# A nanobody against a Leptospira nucleotidyltransferase domain protein

The surface that this nanobody covered was built from helices, strands and their connecting loops, with aromatic side chains lying near charged ones. It belonged to a nucleotidyltransferase domain protein from Leptospira wolbachii, and our sequence may represent just one domain.

The target: MAGLFFFQNRDVLKMIQNEIKEKLRQIAKSHEKDGLEIIGYFGSFATNSENNKSDLDVLFRTTKIAADKYPGWKIFNLYEEVRKELEEEFKLKVDLADIDALTEIGKKYIIPSVVYV

The starting nanobody: QVQLQESGGGLVQAGGSLRLSCAASERTFSTYSMGWFRQAPGREREFLAQISGSGDSTYYAESVKDRTTISRDNAKNTVYLEMNNLNADDTGIYFCAAGRIVNGYVRVENIYWGQGTQVTVSS

Predicted structure:
């Protein structure tokens, strides 16, 4: 009984993570033309320590398409569009992090915890 | 931590001009590119203008470039926005922002925002 109960709890957690990944993939696909790629999520949702006030931490990368399309401060429009789409899909606050702007300390703590899409 | 405070908003007549200021509490102000944005009720925050840390490079949104000027005074830690020939569509809250441009654009983690100043254009 204890082993079966433990197995079911892990199965439920995997189902939740797969749902998050699928939703991230759908939104990422619609922004490929803009040069924004969603790598995965991290933080409390990735470590299963979230509560009802937790933000979803999403890791992204940009390509040369984004640099060409959104020079300087114009890229803020893309960040806000993606953040709002994610917030509407998940019904919670979303924080975006750029993998190419992480410090060495950020890489040390964020990268190992990422659930990749 | 960069703190920003906009001023100079208020009621302006259509056809008139505005001049906004944004004061920064940052010793390394000249290392930040500054941007101006606005937000009308029920709309997304809209980019207006940007200026490099040295002030040597500026860029404007197409919709406002013919009537808008961004400038900065690094000795006073202040960035300015002038806009002429105002109309009702210019009504909104105006925000300044500080950030650093890396590899061609601002990084999401390094954007600091002011609290905003209201501009209302009457006809």
């Amino acid at each position: 009984m204890a082993g079966l109960f433990f197995f079911q709890n892990r199965d439920v957690l995997k189902m939740i993570q797969n749902e998050i990944k699928e939703k991230l993939r759908q939104i990422a696909k619609s922004h490929e033309k803009d040069g924004l790629e969603i790598i995965g999520y991290f933080g409390s949702f990735a470590t299963n320590s979230e509560n009802n006030k937790s933000d979803l931490d999403v890791l992204f990368r940009t390509t040369k398409i984004a640099a060409d399309k959104y020079p300087g401060w114009k890229i803020f429009n893309l960040y806000e569009e993606v953040r709002k789409e994610l917030e509407e899909e998940f019904k919670l606050k979303v924080d975006l992090a750029d993998i190419d702007a992480l410090t060495e300390i950020g890489k040390k703590y964020i990268i190992p915890s990422v659930v990749y899409v | 931590q960069v703190q920003l405070q906009e001023s100079g908003g208020g009621l302006v007549q259509a056809g008139g001009s505005l001049r906004l200021s944004c004061a920064a509490s940052e010793r390394t102000f000249s290392t930040y590119s500054m941007g101006w944005f606005r937000q009308a009720p029920g709309r997304e925050r809209e980019f207006l203008a940007q200026i490099s840390g040295s002030g040597d490079s500026t860029y404007y949104a197409e919709s406002v470039k013919d009537r808008t000027t961004i400038s900065r005074d690094n000795a006073k830690n202040t960035v300015y926005l002038e806009m002429n020939n105002l109309n009702a569509d210019d009504t909104g809250i105006y925000f300044c922002a500080a950030g650093r441009i890396v590899n061609g654009y601002v990084r999401v983690e390094n954007i600091y925002w002011g609290q905003g100043t209201q501009v209302t254009v009457s006809s």

All structures here were computed, and every statement about binding is a prediction drawn from a modelled interface, with nothing measured. Numbering runs sequentially along each chain, without an antibody scheme.

At the start, the target's helical Trp73 sat among residues from all three binder CDRs and the framework. The binder's CDR3 also ran past the target's loop residue Gly72 and helical Tyr79 to the strand residues Phe60, Thr62 and Asp98. We compared each mutant with the baseline, the best design up to that point. Every replacement was in the binder.

## 1. Gln50Val, Gly104Asn and Val108Trp

In CDR2, Gln50 lay against the target's Trp73 and hydrogen-bonded to its backbone. In CDR3, Gly104 made a backbone-to-backbone hydrogen bond with target Gly72, and Val108 rested on target Phe60 and Tyr79.

The predicted verdict on binding: much worsened. No reliable pose emerged. Lost hydrogen bonding or crowding by tryptophan could have been responsible, but we could not separate the replacements.

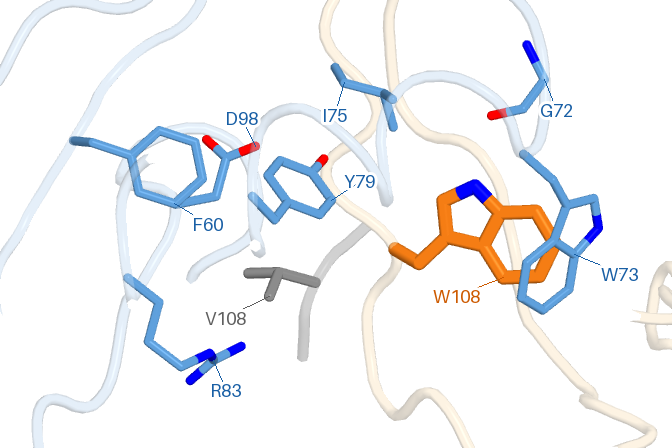
Val108Trp on the baseline pose near target Phe60 and Tyr79, with the old side chain gray, the new one orange and target residues blue. Throughout, dashed lines are the polar contacts of just the one model drawn; the text follows the consensus of the predictions, so the two can differ.

## 2. Tyr105Arg, Glu109Thr and Ile111Phe

All three sites were in CDR3. Tyr105 hydrogen-bonded to the target's Thr62 and lay against its Ala67, Gly72 and Ile75. Glu109 touched target Ala97 and Asp98, bonding to the latter's backbone, and Ile111 leaned on target Trp73.

The modelled effect on the binder's hold: far looser. The complex could not be placed with confidence. Arginine may have suited the largely nonpolar surroundings of position 105 poorly, though either companion could also have been at fault.

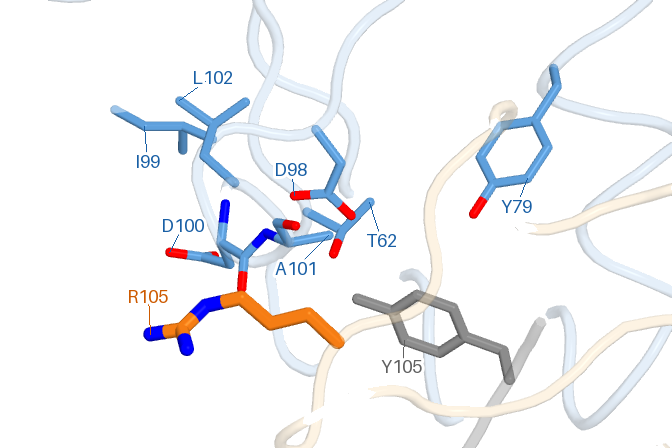
Tyr105Arg on the baseline pose near target Thr62, Tyr79 and Asp98.

## 3. Asn103Arg, Tyr105His and Val108Ile

Again in CDR3, Asn103 only grazed the target's Ala67. Tyr105 occupied the patch around target Thr62 and Ile75, and Val108 sat on target Phe60 and Tyr79.

Predicted affinity turned out much higher, and this mutant became the baseline. Arg103 hydrogen-bonded to the backbone of target Asp100. His105 kept the tyrosine's packing and its bond to Thr62, and added a hydrogen bond to Tyr79. Ile108 extended its packing to target Leu96.

Histidine offers a flat ring with polar nitrogens, and isoleucine is valine lengthened by a carbon. Both plausibly refined an existing fit, but the credit belonged to the three replacements together.

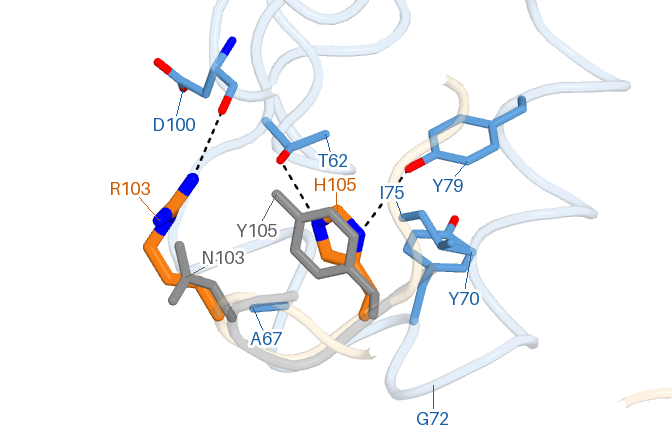
Tyr105His and Asn103Arg near target Thr62, Tyr79 and Asp100.

## 4. His105Leu

The binder's His105 hydrogen-bonded to the target's Thr62 and Tyr79 while nestling against its Ala67, Gly72 and Ile75.

In the model, leucine seemed strongly unfavorable to binding, and no trustworthy pose remained. Tyrosine and histidine both pair a ring with a polar group, whereas leucine has neither. Hydrophobic bulk alone was apparently insufficient here.

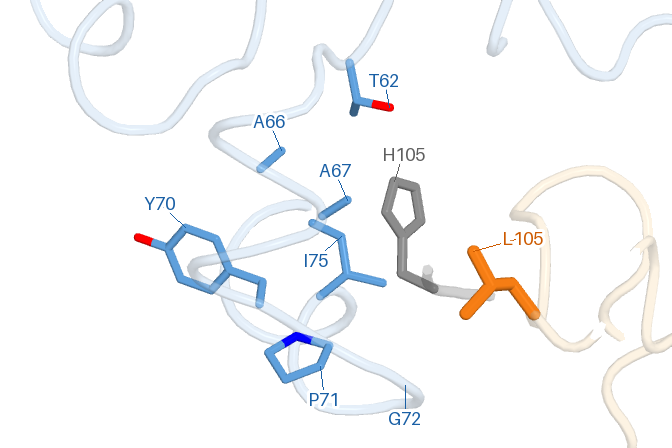
His105Leu on the baseline pose near target Thr62, Ala67 and Ile75.

## 5. Ser33Phe

Ser33, in CDR1, made a hydrogen bond to the target's Trp73.

This mutant was predicted to bind far less avidly than the baseline, and its placement was uncertain. An aromatic partner for tryptophan can sound attractive, but phenylalanine removed the hydroxyl and probably demanded more room than the site offered.

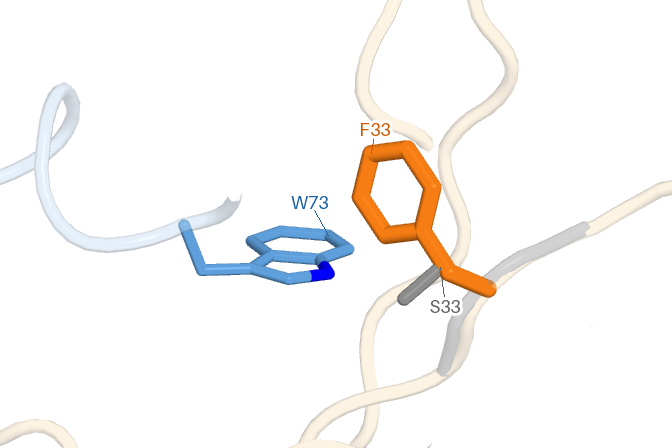
Ser33Phe on the baseline pose beside target Trp73.

## 6. Val106Gln

In CDR3, Val106 packed against the target's Gly72 and Trp73. Its backbone hydrogen-bonded to the Gly72 backbone and to target Tyr79.

The replacement sharply reduced computed affinity, leaving no dependable pose. Glutamine could in principle make the same backbone bonds, so the likelier problem was a long polar side chain where a compact nonpolar one had fitted.

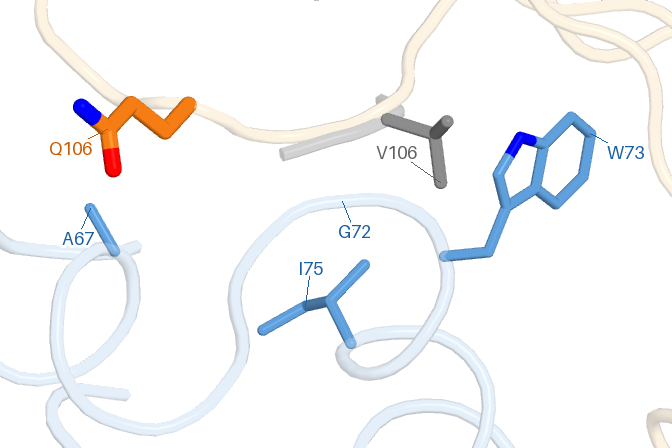
Val106Gln on the baseline pose near target Gly72, Trp73 and Ile75.

## 7. Ile111Arg

Ile111, late in CDR3, formed part of the nonpolar wall around the target's Trp73.

The verdict on predicted binding: much worsened. The pose shifted, and Arg111 found no consistent contact with the target. Arginine can stack on tryptophan, but here the loss of branched hydrophobic packing probably outweighed any such opportunity.

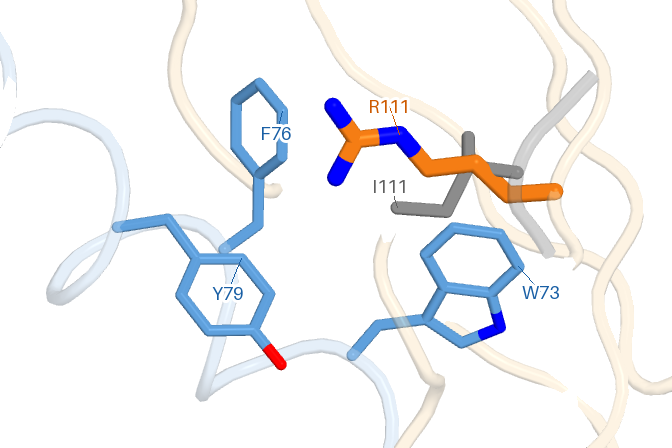
Ile111Arg with target Trp73, Phe76 and Tyr79.

## 8. Gly104Val, Val106Ile and Asn110Val

Gly104 and Val106 both paired with the backbone of the target's Gly72, and Val106 also touched target Trp73. Further along CDR3, Asn110 just brushed target Ala101.

The expected effect on the binder's grip: far looser, with no convincing pose. Glycine permits backbone angles that valine resists, so the loop may have been strained, although no replacement was isolated.

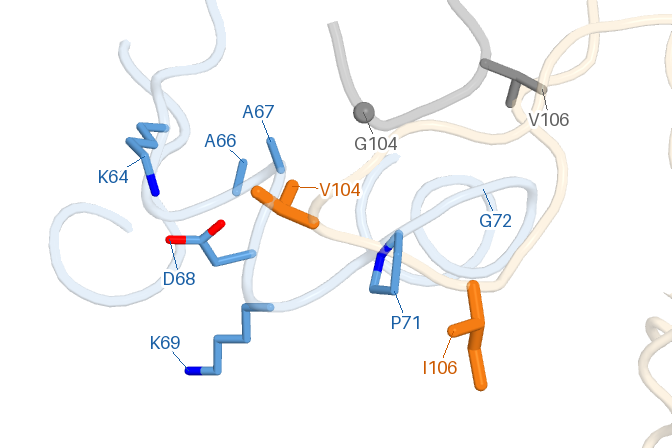
Val106Ile and Gly104Val on the baseline pose near target Ala67, Pro71 and Gly72.

## 9. Ala97Leu, Arg103Lys and Ile111Phe

In the binder's CDR3, Ala97 and Ile111 both touched the target's Trp73, while Arg103 bonded to the backbone of target Asp100.

Modelled affinity came out much lower, and the arrangement of the complex was left in doubt. Lysine preserved the charge, but the other replacements both added bulk beside Trp73. Overfilling that space was one possible explanation.

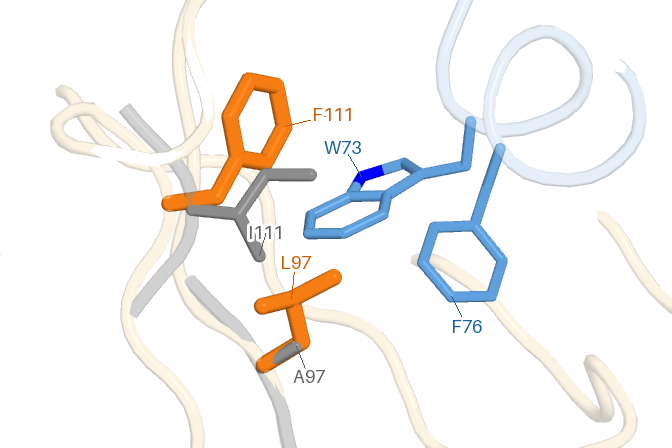
Ile111Phe and Ala97Leu on the baseline pose near target Trp73 and Phe76.

## 10. Gly104Arg

The binder's Gly104 met the target through its backbone hydrogen bond with Gly72.

Arginine here appeared highly unfavorable to predicted binding, and no reliable pose was found. Asparagine and valine had also fared badly, but only in combinations. This single replacement suggested more directly that the loop needed glycine's flexibility or its small size.

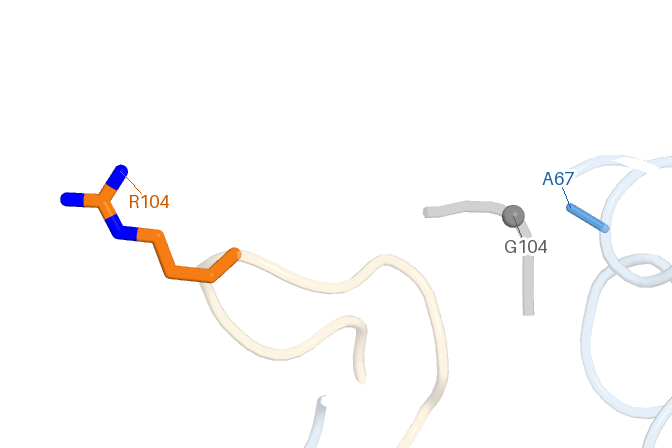
Gly104Arg on the baseline pose near target Ala67.

## 11. Ile108Thr, Glu109Val and Ile111Val

Ile108 covered the target's Phe60, Tyr79 and Leu96, and Ile111 touched its Trp73. Glu109 lay along target Ala97, Asp98 and Ala101, bonding to the Asp98 backbone despite their like charges.

The mutant was expected to bind much less avidly than the baseline, and it could not be positioned confidently. Both isoleucines shrank and position 109 lost its polar group, so any relief of charge repulsion may have been swamped.

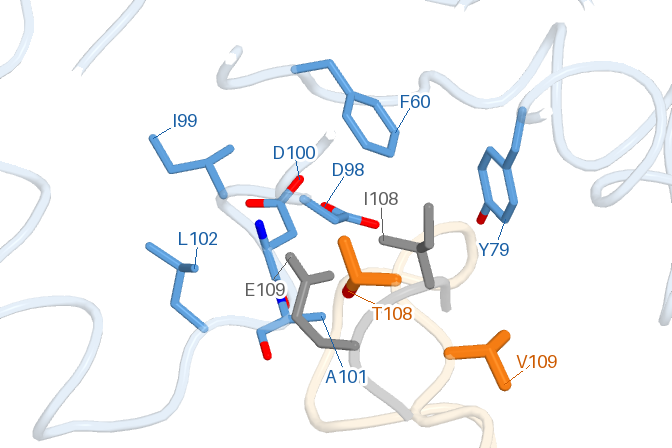
Glu109Val and Ile108Thr on the baseline pose near target Phe60, Tyr79 and Asp98.

## 12. Gly35Ile, Ala98Ile and Asn110Ser

The binder's Gly35 in CDR1 and Ala98 in CDR3 scarcely reached the target's Trp73, and Asn110 only skimmed target Ala101.

These replacements greatly reduced predicted affinity and gave no credible pose. Such faint contacts did not explain the result, though the isoleucines may have crowded Trp73 or disturbed the nanobody's own packing.

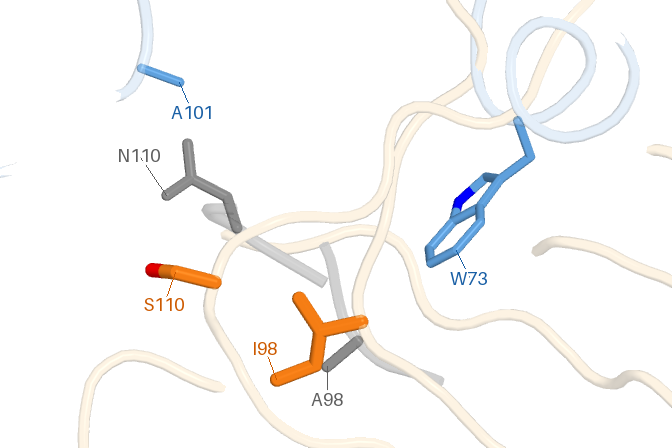
Asn110Ser and Ala98Ile on the baseline pose near target Ala101 and Trp73.

## 13. Gly35Tyr, Gly104Asp and Val106Ile

The binder's Gly35 lay at the fringe of the target's Trp73, while Gly104 and Val106 held the backbone of target Gly72.

The computed verdict on binding: greatly worsened, with the pose unresolved. This fitted a need for glycine at 104, but tyrosine at 35 was also a large addition. Val106Ile, again accompanied by a replacement at 104, could not be judged separately.

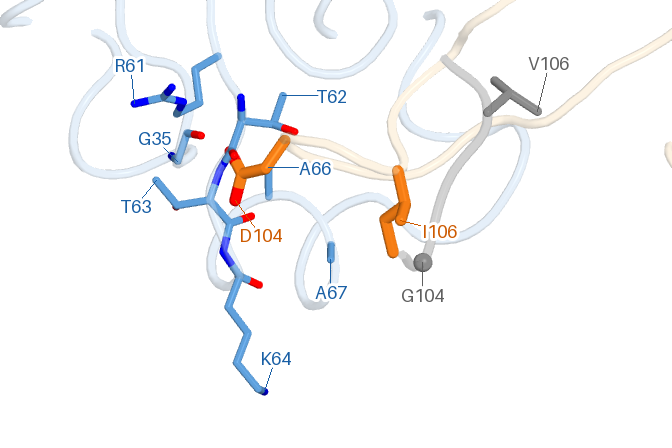
Val106Ile and Gly104Asp on the baseline pose near target Thr62, Ala66 and Ala67.

## 14. Gln50Val

The binder's Gln50 both packed against the target's Trp73 and hydrogen-bonded to its backbone. This time it was replaced alone.

The predicted effect on the binder's hold: much looser. No secure pose remained, probably because valine lacked both the reach and the amide of glutamine. This replacement might therefore have been enough to account for the first mutant's result.

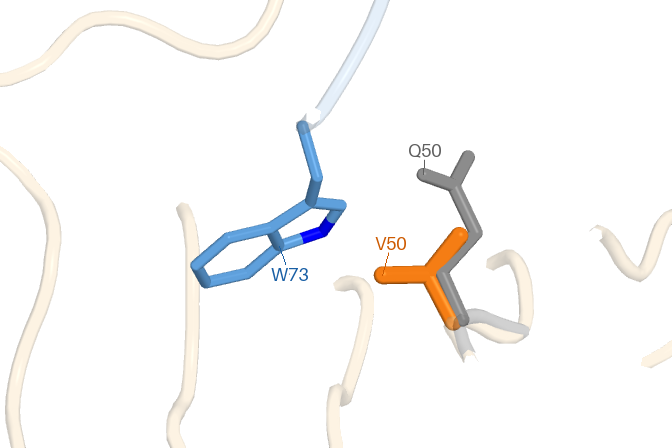
Gln50Val on the baseline pose beside target Trp73.

## 15. Ser33Met, Gln50Ile and His105Gln

The binder's Ser33 and Gln50 supplied hydrogen bonds to the target's Trp73, and His105 bonded to target Thr62 and Tyr79.

Computed affinity turned out far lower, without a dependable pose. Nonpolar residues at 33 and 50 echoed the earlier losses at those sites, so we could not tell whether glutamine was able to stand in for histidine.

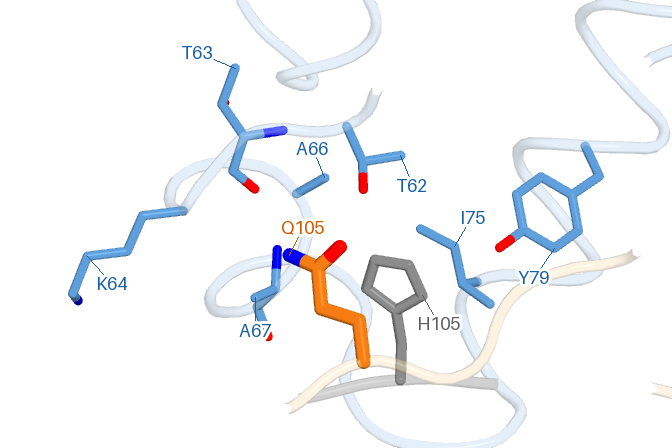
His105Gln on the baseline pose near target Thr62, Ile75 and Tyr79.

## 16. Glu109Asn

The binder's Glu109 packed along the target's Ala97, Asp98 and Ala101. It hydrogen-bonded to the Asp98 backbone, with its negative charge close to that residue's own.

Asparagine seemed favorable to predicted binding, by a clear though not large margin, and this mutant became the baseline. Asn109 kept the packing and the backbone bond, and gained a hydrogen bond to the Ala101 backbone. A neutral amide probably helped by removing the repulsion while staying polar.

Elsewhere, the binder's Arg103 lost its bond to target Asp100. Framework Glu44 gained a salt bridge with target Arg83, but also came near the like-charged target Glu80.

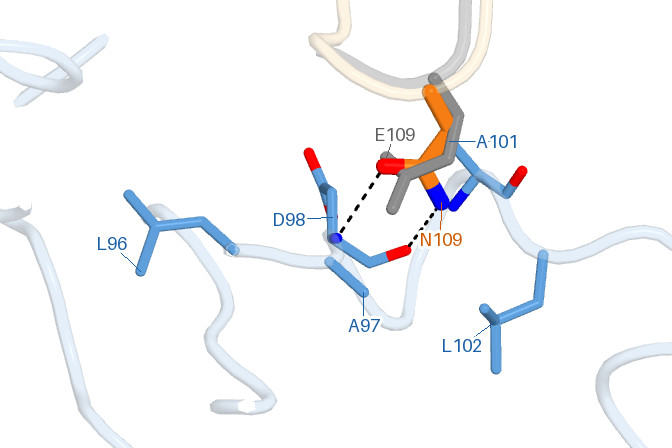
Glu109Asn near target Ala97, Asp98 and Ala101.

## 17. Met34Phe, Gly35Ile and Asn109Tyr

In CDR1, Met34 and Gly35 made only glancing contact with the target's Trp73. Asn109 hydrogen-bonded to the backbone of target Asp98 and Ala101.

This mutant was predicted to bind far less avidly than the baseline, and no pose could be trusted. Tyrosine was unlikely to reproduce asparagine's short-range bonds, but the bulkier CDR1 could equally have been responsible.

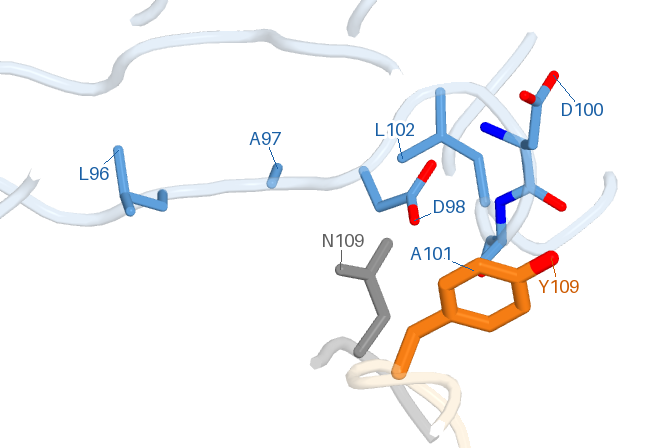
Asn109Tyr on the baseline pose near target Asp98, Asp100 and Ala101.

## What this target wanted from a binder

The best design was mutant 16, carrying Asn103Arg, Tyr105His, Val108Ile and Glu109Asn. Its modelled interface was confident, and it was predicted to bind far better than the start.

Its sequence: QVQLQESGGGLVQAGGSLRLSCAASERTFSTYSMGWFRQAPGREREFLAQISGSGDSTYYAESVKDRTTISRDNAKNTVYLEMNNLNADDTGIYFCAAGRIVRGHVRINNIYWGQGTQVTVSS

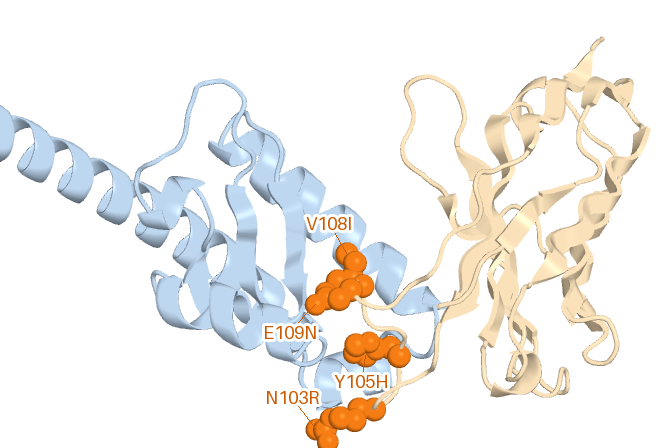
The final complex, with the target pale blue, the binder pale orange and side chains differing from the start as orange spheres.

Around the target's Trp73, the predictions favored keeping the binder's small polar Ser33, the amide of Gln50 and the hydrophobic Ile111. Binder Phe37, Phe47 and Ala97 completed that enclosure, and Trp113 covered target Phe76, though none of these was tested alone.

Along CDR3, the predictions favored glycine at 104 and compact, nonpolar valine at 106, pairing with target Gly72. Position 105 suited a ring able to hydrogen-bond to target Thr62, and 108 a branched hydrophobic residue over target Phe60, Tyr79 and Leu96. Beside target Asp98, the binder's Arg107 supplied a salt bridge, and a neutral amide was preferred at 109. The contribution of Arg103 remained uncertain.

The modelled results argued against adding bulk around the target's Trp73, trading hydrogen-bonding side chains for nonpolar ones, putting long polar residues at binder positions 104, 106 or 111, and placing a negative charge next to the target's Asp98.